Q: The target is a STAS domain-containing protein from Gammaproteobacteria: MNTIKDDKYMVVYQPEQANIIFSGSFMLNGTSAYEPILELMKTAAEEQTINPLTIDIRQLQFINSSGINMMTKFVMYITEVKQLKTEVILLITQTTTWQRKLSINLQRLMPSLQEKLA

The starting minibinder is: SREELLAKALNKGLSFKERAKYLKKYVKAVEKAFDKLEGDEKAHGDKSVKTAYELIDKANKLMDEDEEKNRKEIRDLIEFVGGNIKFMYNFLLN

This is the structural model for those sequences.
């Protein structure tokens, strides 16, 4: 399944474009509630061996601490758990400063992570 | 201190009612610290604080209904709010 959908948020994995799109407001209570999303992202990282995987958060309006932790686990999965070769691009909105802070925090865990501004 | 309030909120030796009271004080202290933020970061912090107050109210309502029956959920809410707000403080202010 490539789409996880709720009244307040959506995650769409587009395998042919090597793209995961986050939209809306993520306020799930606790780490276990985010596990389906984390598994989708892990699957994408394992499948995308040729082109960089883009994580597009430009339409992400809000994400709580558990959601940020899920993103942290994703980059740790690539770098420490599986040591995948997958290249990752984080696509953010230039004027959204909390997204820049998220990008910086993720880059500390995955130094090869590329930030792309829109 | 903010750290002392959180430590009391997470102290399993205190009653849930005491823990929730200290947790609310902790969230209020973090809310004041977020006054230093501007723009979208302030809005993000404020939304996190609003959610924390709502979950503390839920924990208090569960205590009023039946603390013994709801023990696990009350504990999980208190610890989730404490961890979430501590994380968000560091994320936005560091």
């Amino acid at each position: 399944m490539n789409t996880i959908k709720d009244d307040k948020y959506m995650v769409v994995y587009q395998p042919e474009q090597a793209n995961i799109i986050f939209s809306g407001s993520f306020m799930l209570n606790g780490t276990s509630a985010y596990e389906p999303i984390l598994e989708l992202m892990k699957t994408a990282a394992e499948e995308q061996t040729i082109n960089p995987l883009t994580i597009d958060i430009r339409q992400l309006q809000f994400i709580n601490s558990s959601g940020i932790n899920m993103m942290t686990k994703f980059v740790m999965y690539i770098t420490e758990v599986k040591q995948l070769k997958t290249e990752v691009i984080l696509l953010i909105t230039q004027t959204t400063t909390w997204q820049r802070k998220l990008s910086i925090n993720l880059q500390r865990l995955m130094p090869s992570l590329q930030e792309k501004l829109a | 201190s903010r750290e002392e309030l959180l430590a009391k909120a997470l102290n399993k030796g205190l009653s849930f009612k005491e823990r929730a009271k200290y947790l609310k004080k902790y969230v209020k202290a973090v809310e004041k610290a977020f006054d230093k933020l501007e723009g979208d970061e302030k809005a993000h912090g404020d939304k996190s604080v609003k959610t924390a107050y709502e979950l503390i109210d839920k924990a208090n309502k569960l205590m009023d209904e039946d603390e013994e029956k709801n023990r696990k959920e009350i504990r999980d809410l208190i610890e989730f709010v404490g961890g979430n707000i501590k994380f968000m403080y560091n994320f936005l202010l560091n």

A: Every structure here, and every gain, loss or lack of change in binding, is a computational estimate rather than a measurement.

Q: Is the binder edit L92→F favourable or unfavourable for binding?

A: Favourable, by prediction, so this candidate becomes the working design. On binder helix 4, L92 offers only a backbone hydrogen bond to target K101, whereas phenylalanine rests against target W98 and K101. The ring probably suits the flat indole and the lysine's hydrocarbon stem. Binder M88 also shifts its contact from target N64 to I68.

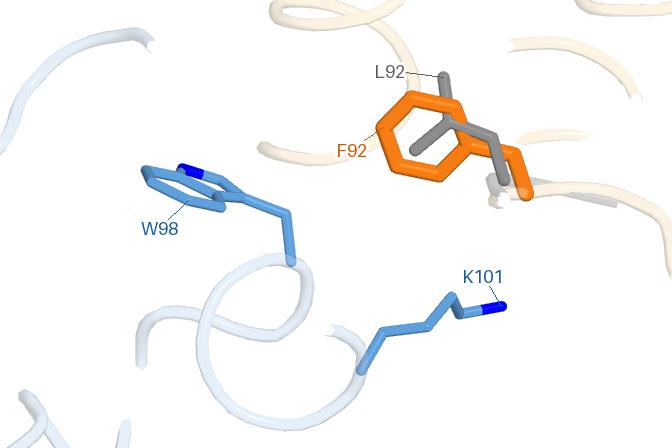
L92→F beside target W98 and K101, with the old side chain gray, the new one orange and target residues blue. The close-ups each come from a single predicted structure, whose polar contacts are dashed; some don't hold up in repeat predictions, and the text doesn't count them.

Q: In which direction does L14→K shift affinity?

A: Neither; predicted affinity is about the same, and L14 stays. This binder loop position makes no lasting contact with the target as either leucine or lysine.

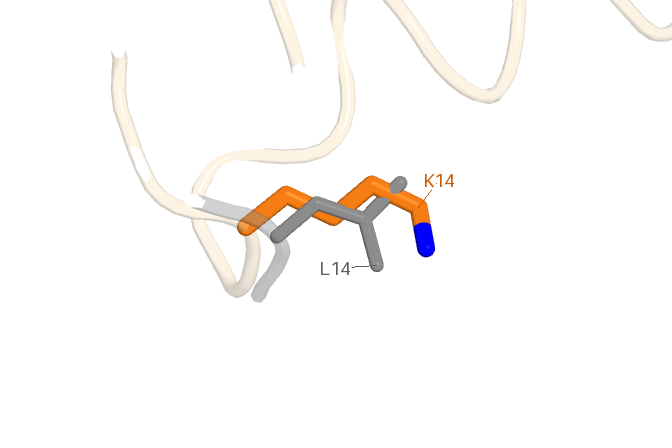
L14→K, with no target residue near enough to draw.

Q: Would you keep the F92→Y candidate or drop it?

A: Drop it; predicted binding suffers badly. Tyrosine still lies against target W98 and K101, but binder E41 loses its salt bridge to target K101, binder H44 its packing against target I63, and binder K47 its hydrogen bond to target S25. Accommodating the hydroxyl may shift the whole binder.

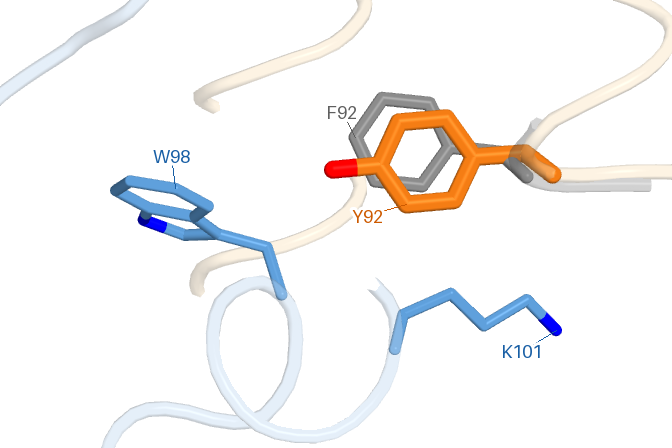
F92→Y with target W98 and K101.

Q: Can I order N84→R without worrying about losing binding?

A: No, binding is expected to drop sharply. N84, on binder helix 4, sits against target S65 and hydrogen-bonds to its backbone and side chain. The arginine candidate cannot be placed reliably, so its contacts are unknown, but arginine is plausibly too long for such a close fit.

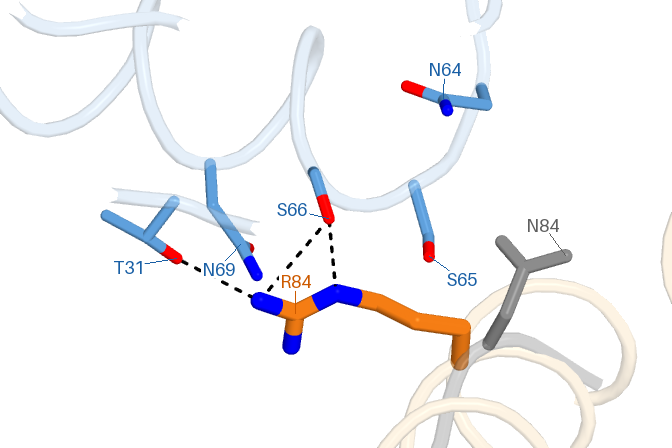
N84→R with target T31, N64, S65, S66 and N69.

Q: Is binding preserved, improved or reduced following L55→E + F91→A?

A: Greatly reduced, in the prediction. L55, on binder helix 3, only grazes target N29, while F91, on helix 4, nestles among target I68, K101, L102 and N105. No dependable arrangement emerges for the new pair. Losing the large ring seems the likelier cause, though this candidate does not separate the edits.

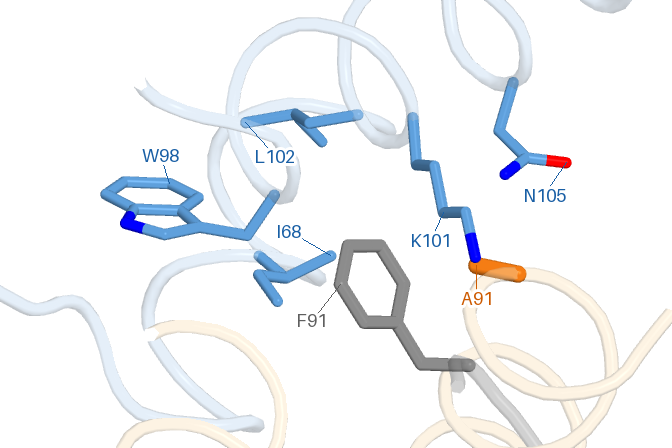
F91→A with target I68, W98, K101, L102 and N105.

Q: If F91→W were the only difference from the working design, would binding remain the same?

A: No, it is predicted to fall steeply. Tryptophan touches the same target residues, I68, K101, L102 and N105, so the contacts don't explain the loss. The larger ring may fit the space less comfortably.

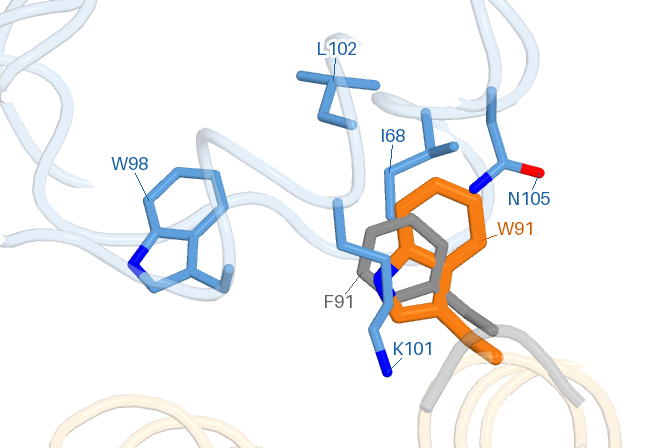
F91→W with target I68, W98, K101, L102 and N105.

Q: Is F92→S favourable or unfavourable?

A: Strongly unfavourable for modelled binding. Serine gives up the ring's packing against target W98 and K101, leaving a backbone hydrogen bond to that lysine, and binder H44 loses its packing with target I63. A small polar side chain presumably leaves this surface uncovered.

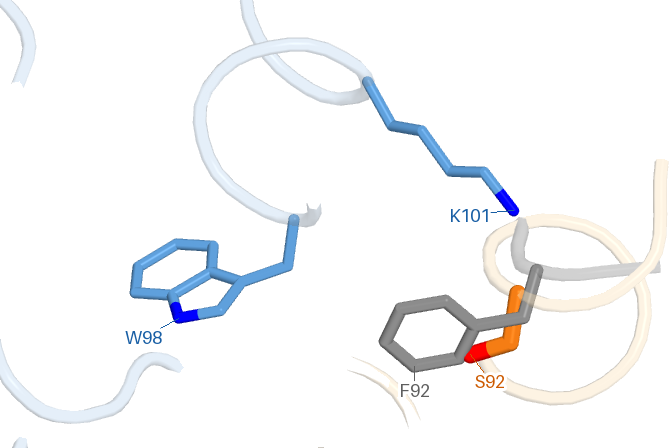
F92→S with target W98 and K101.

Q: Which way does N84→Y move affinity?

A: Downward, and by a large predicted margin. Asparagine hydrogen-bonds to target S65, whereas the tyrosine candidate has no trustworthy placement. As with arginine, the likely trouble is bulk where the binder approaches the target backbone.

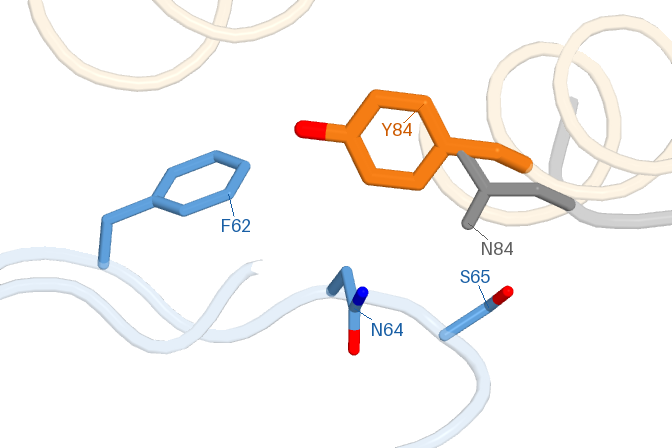
N84→Y with target F62, N64 and S65.

Q: Would you keep or drop E41→W + S48→V?

A: Drop it; computed binding is far weaker. Both positions are on binder helix 3. E41 lies against target T97, W98 and K101 and forms a salt bridge with the lysine, while S48 just brushes target F62. The new contacts are uncertain. Tryptophan removes the charge and valine is a poor helix former, so either edit could contribute.

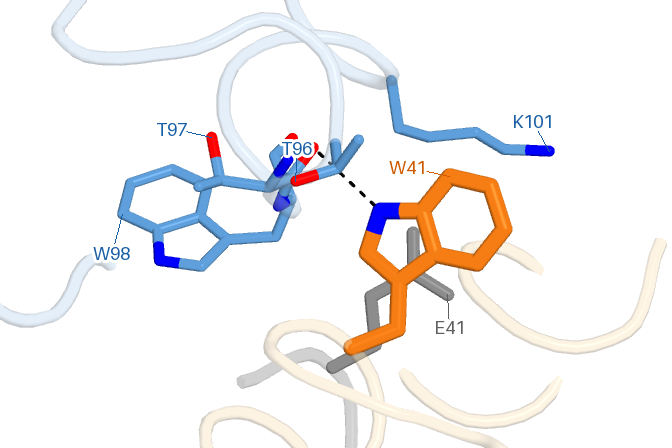
E41→W with target T96, T97, W98 and K101.

Q: Can I order T51→R + M88→F without risking binding?

A: Going by the prediction, yes; binding should improve, and both edits join the working design. On binder helix 3, T51 scarcely reaches target M27, while the longer arginine lies against it. On helix 4, phenylalanine keeps methionine's contacts with target S65 and I68 and adds N64. Both appear to fill out the interface, and neither can be credited alone.

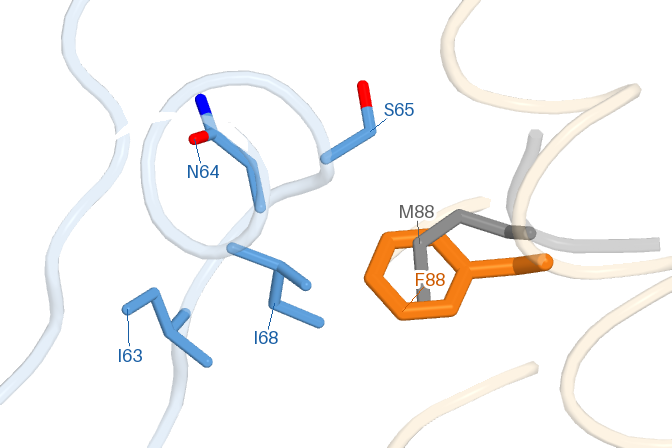
M88→F with target I63, N64, S65 and I68.

Q: Does F91→Q preserve, improve or reduce binding?

A: It reduces predicted binding severely. In the working design, F91 meets target I68, K101 and L102; with glutamine, the complex is too uncertain to interpret. A polar amide is probably a poor substitute against these largely hydrocarbon side chains.

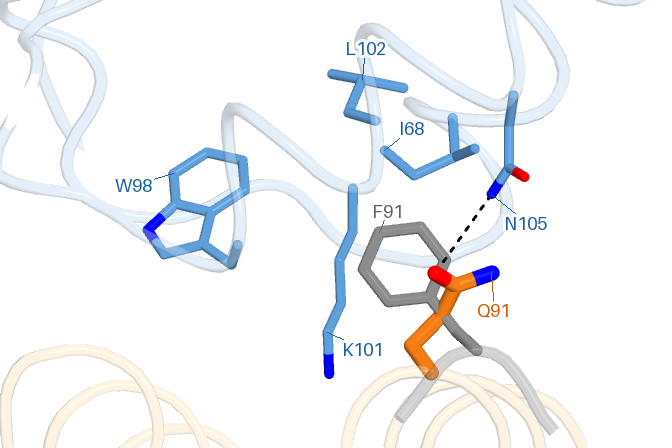
F91→Q with target I68, W98, K101, L102 and N105.

Q: If N84→D + F88→Y were the only changes to the working design, would binding stay the same?

A: No, a large decrease is predicted. Aspartate retains the hydrogen bonds to target S65 but loses the packing against it. Tyrosine keeps target N64 and gains a hydrogen bond to the backbone of target I63, but leaves S65 and I68. Binder H44 also stops packing against target I63. The new bond apparently cannot repay the lost packing, though this candidate alone cannot say which edit is responsible.

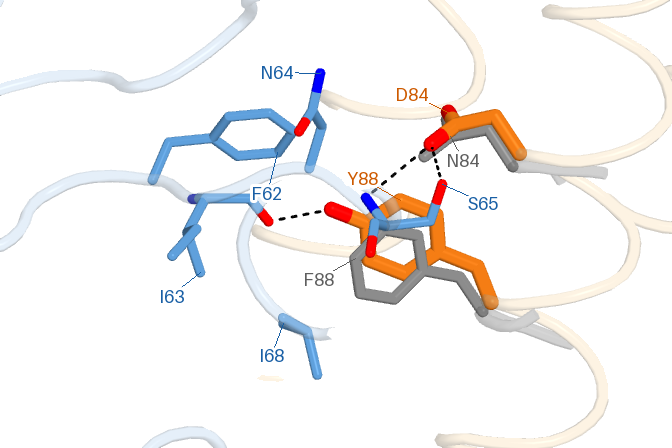
N84→D + F88→Y with target F62, I63, N64, S65 and I68.

Q: Is K47→R + F87→I favourable or unfavourable?

A: Very unfavourable, as modelled. K47, on binder helix 3, hydrogen-bonds to target S25 and runs alongside M27 and F62. F87, on helix 4, covers target S65 and I68. The edits preserve charge and hydrophobicity, yet the candidate finds no convincing placement, which suggests that shape matters at one or both positions.

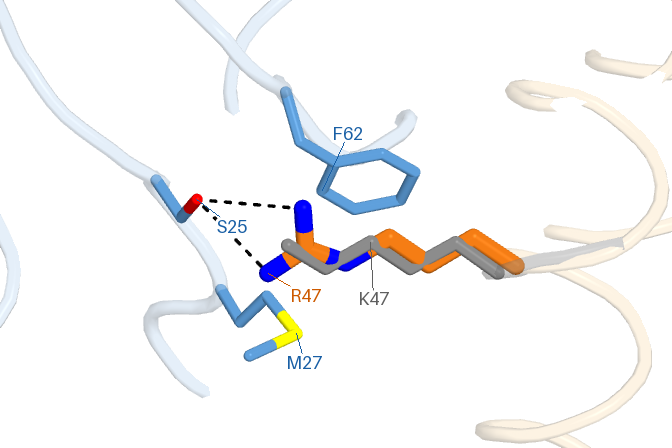
K47→R with target S25, M27 and F62.

Q: In which direction does E41→L shift affinity?

A: Downward; predicted affinity drops a long way. Leucine still touches target T97, W98 and K101, but cannot make glutamate's hydrogen bond to T97 or salt bridge to K101. Binder F88 also loses target S65 and I68, while binder F91 gains target N105. Packing alone seems insufficient at position 41.

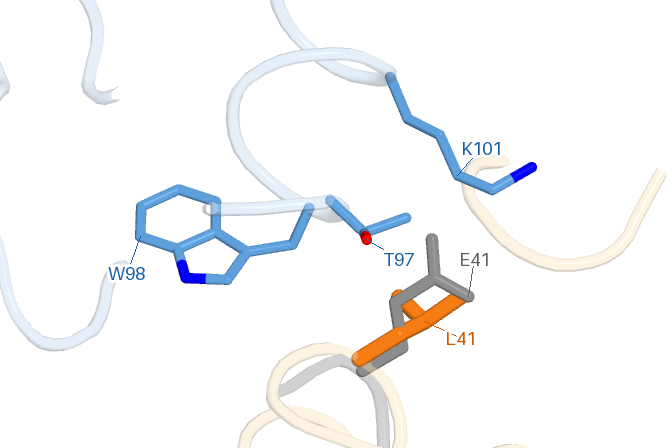
E41→L with target T97, W98 and K101.

Q: Would you keep K47→F + N84→Y or drop it?

A: Drop it; expected binding is much poorer, and no reliable structure shows the new contacts. Phenylalanine cannot reproduce lysine's hydrogen bond to target S25, and tyrosine replaces the compact partner of target S65. N84→Y is damaging alone in an earlier working design, so the effect of K47→F remains unclear.

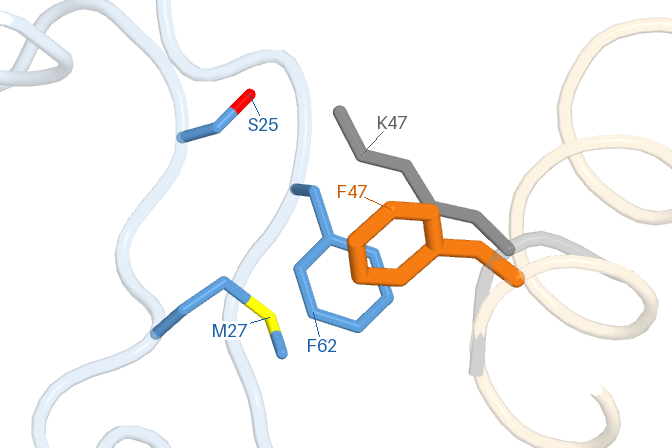
K47→F with target S25, M27 and F62.

Q: Can I order E41→D without worrying about binding?

A: No, binding is predicted to drop. Aspartate keeps the hydrogen bond to target T97 and the salt bridge to K101, and bonds to the backbone of W98, but loses glutamate's packing against T97 and W98. Binder F92 gains packing with target K101, while binder D40 loses its hydrogen bonds and packing with target T97. The shorter acid may reach its partners at its neighbour's expense.

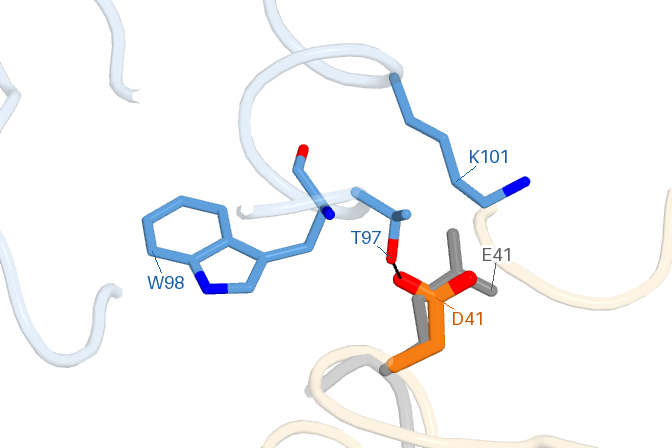
E41→D with target T97, W98 and K101.

Q: Is binding preserved, improved or reduced by N84→D alone?

A: Improved, according to the prediction, and D84 enters the working design. Like asparagine, it sits against target S65 and hydrogen-bonds to its backbone and side chain, so the contacts don't explain the gain. A carboxylate of similar size may accept those bonds more strongly. This also points to F88→Y as the problem in the earlier pair, at least alongside D84.

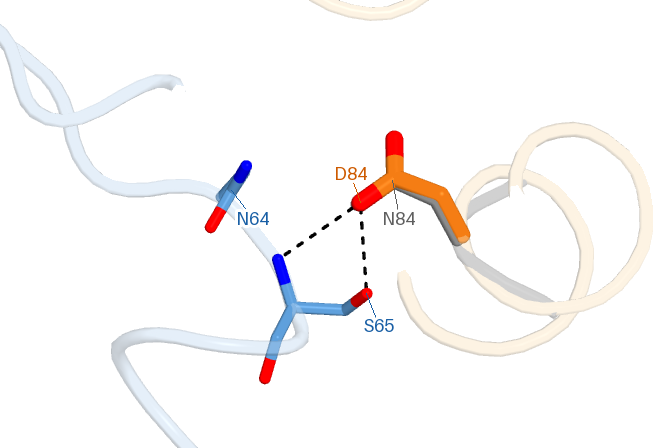
N84→D with target N64 and S65.

Q: If L55→M were the only difference from the working design, would binding remain the same?

A: Yes, computed binding is about the same, so L55 stays. Both side chains only skim target N29, which probably leaves little to gain from this swap.

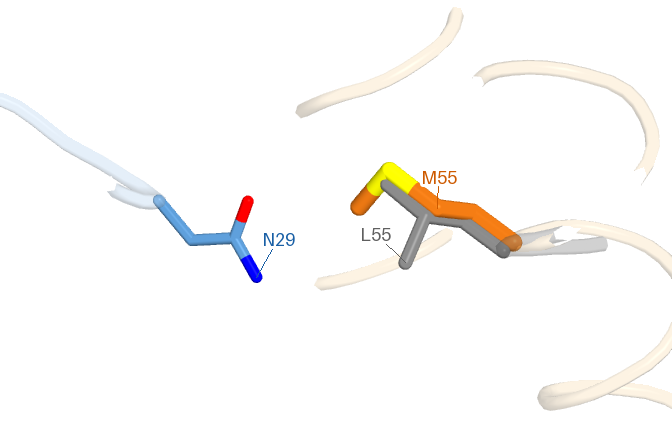
L55→M with target N29.

Q: Which design comes out best overall?

A: The one carrying T51→R + N84→D + M88→F + L92→F. It is predicted to bind far better than the start, with a confidently modelled interface.

Its sequence is: SREELLAKALNKGLSFKERAKYLKKYVKAVEKAFDKLEGDEKAHGDKSVKRAYELIDKANKLMDEDEEKNRKEIRDLIEFVGGDIKFFYNFFLN

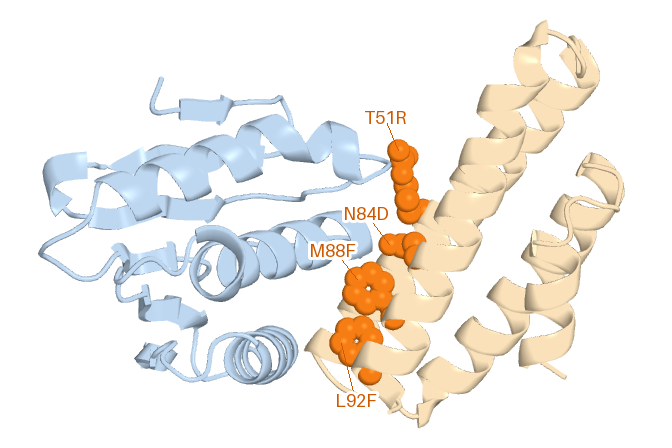
The whole final complex, with the target pale blue, the binder pale orange and side chains that differ from the start as orange spheres.

Q: What does this target want from a binder?

A: The predictions favour polar anchors on binder helix 3 and a largely aromatic face on helix 4. On helix 3, D40 engages target T96 to W98, and position 41 does best as glutamate, which has both the charge and the reach for target T97 and K101. Binder H44 meets target F62, I63 and W98, binder K47 spans target S25, M27 and F62, and binder R51 leans on target M27.

On helix 4, the predictions favour a short hydrogen-bond acceptor at 84, preferably aspartate, facing target S65. Around it, phenylalanines at 87, 88, 91 and 92 cover target N64, S65, I68, W98, K101 and L102, while binder F80 meets target N29 and G30. Support for binder D40, H44 and F80 rests on contacts alone, and positions 47, 51, 87 and 88 change only in pairs.

The predictions argue against bulk at binder position 84, shortening or neutralising E41, swapping F91 for a larger or polar residue, serine at 92, and tyrosine at 88 or 92. The single edits at 14 and 55, which make little or no target contact, offer no predicted gain.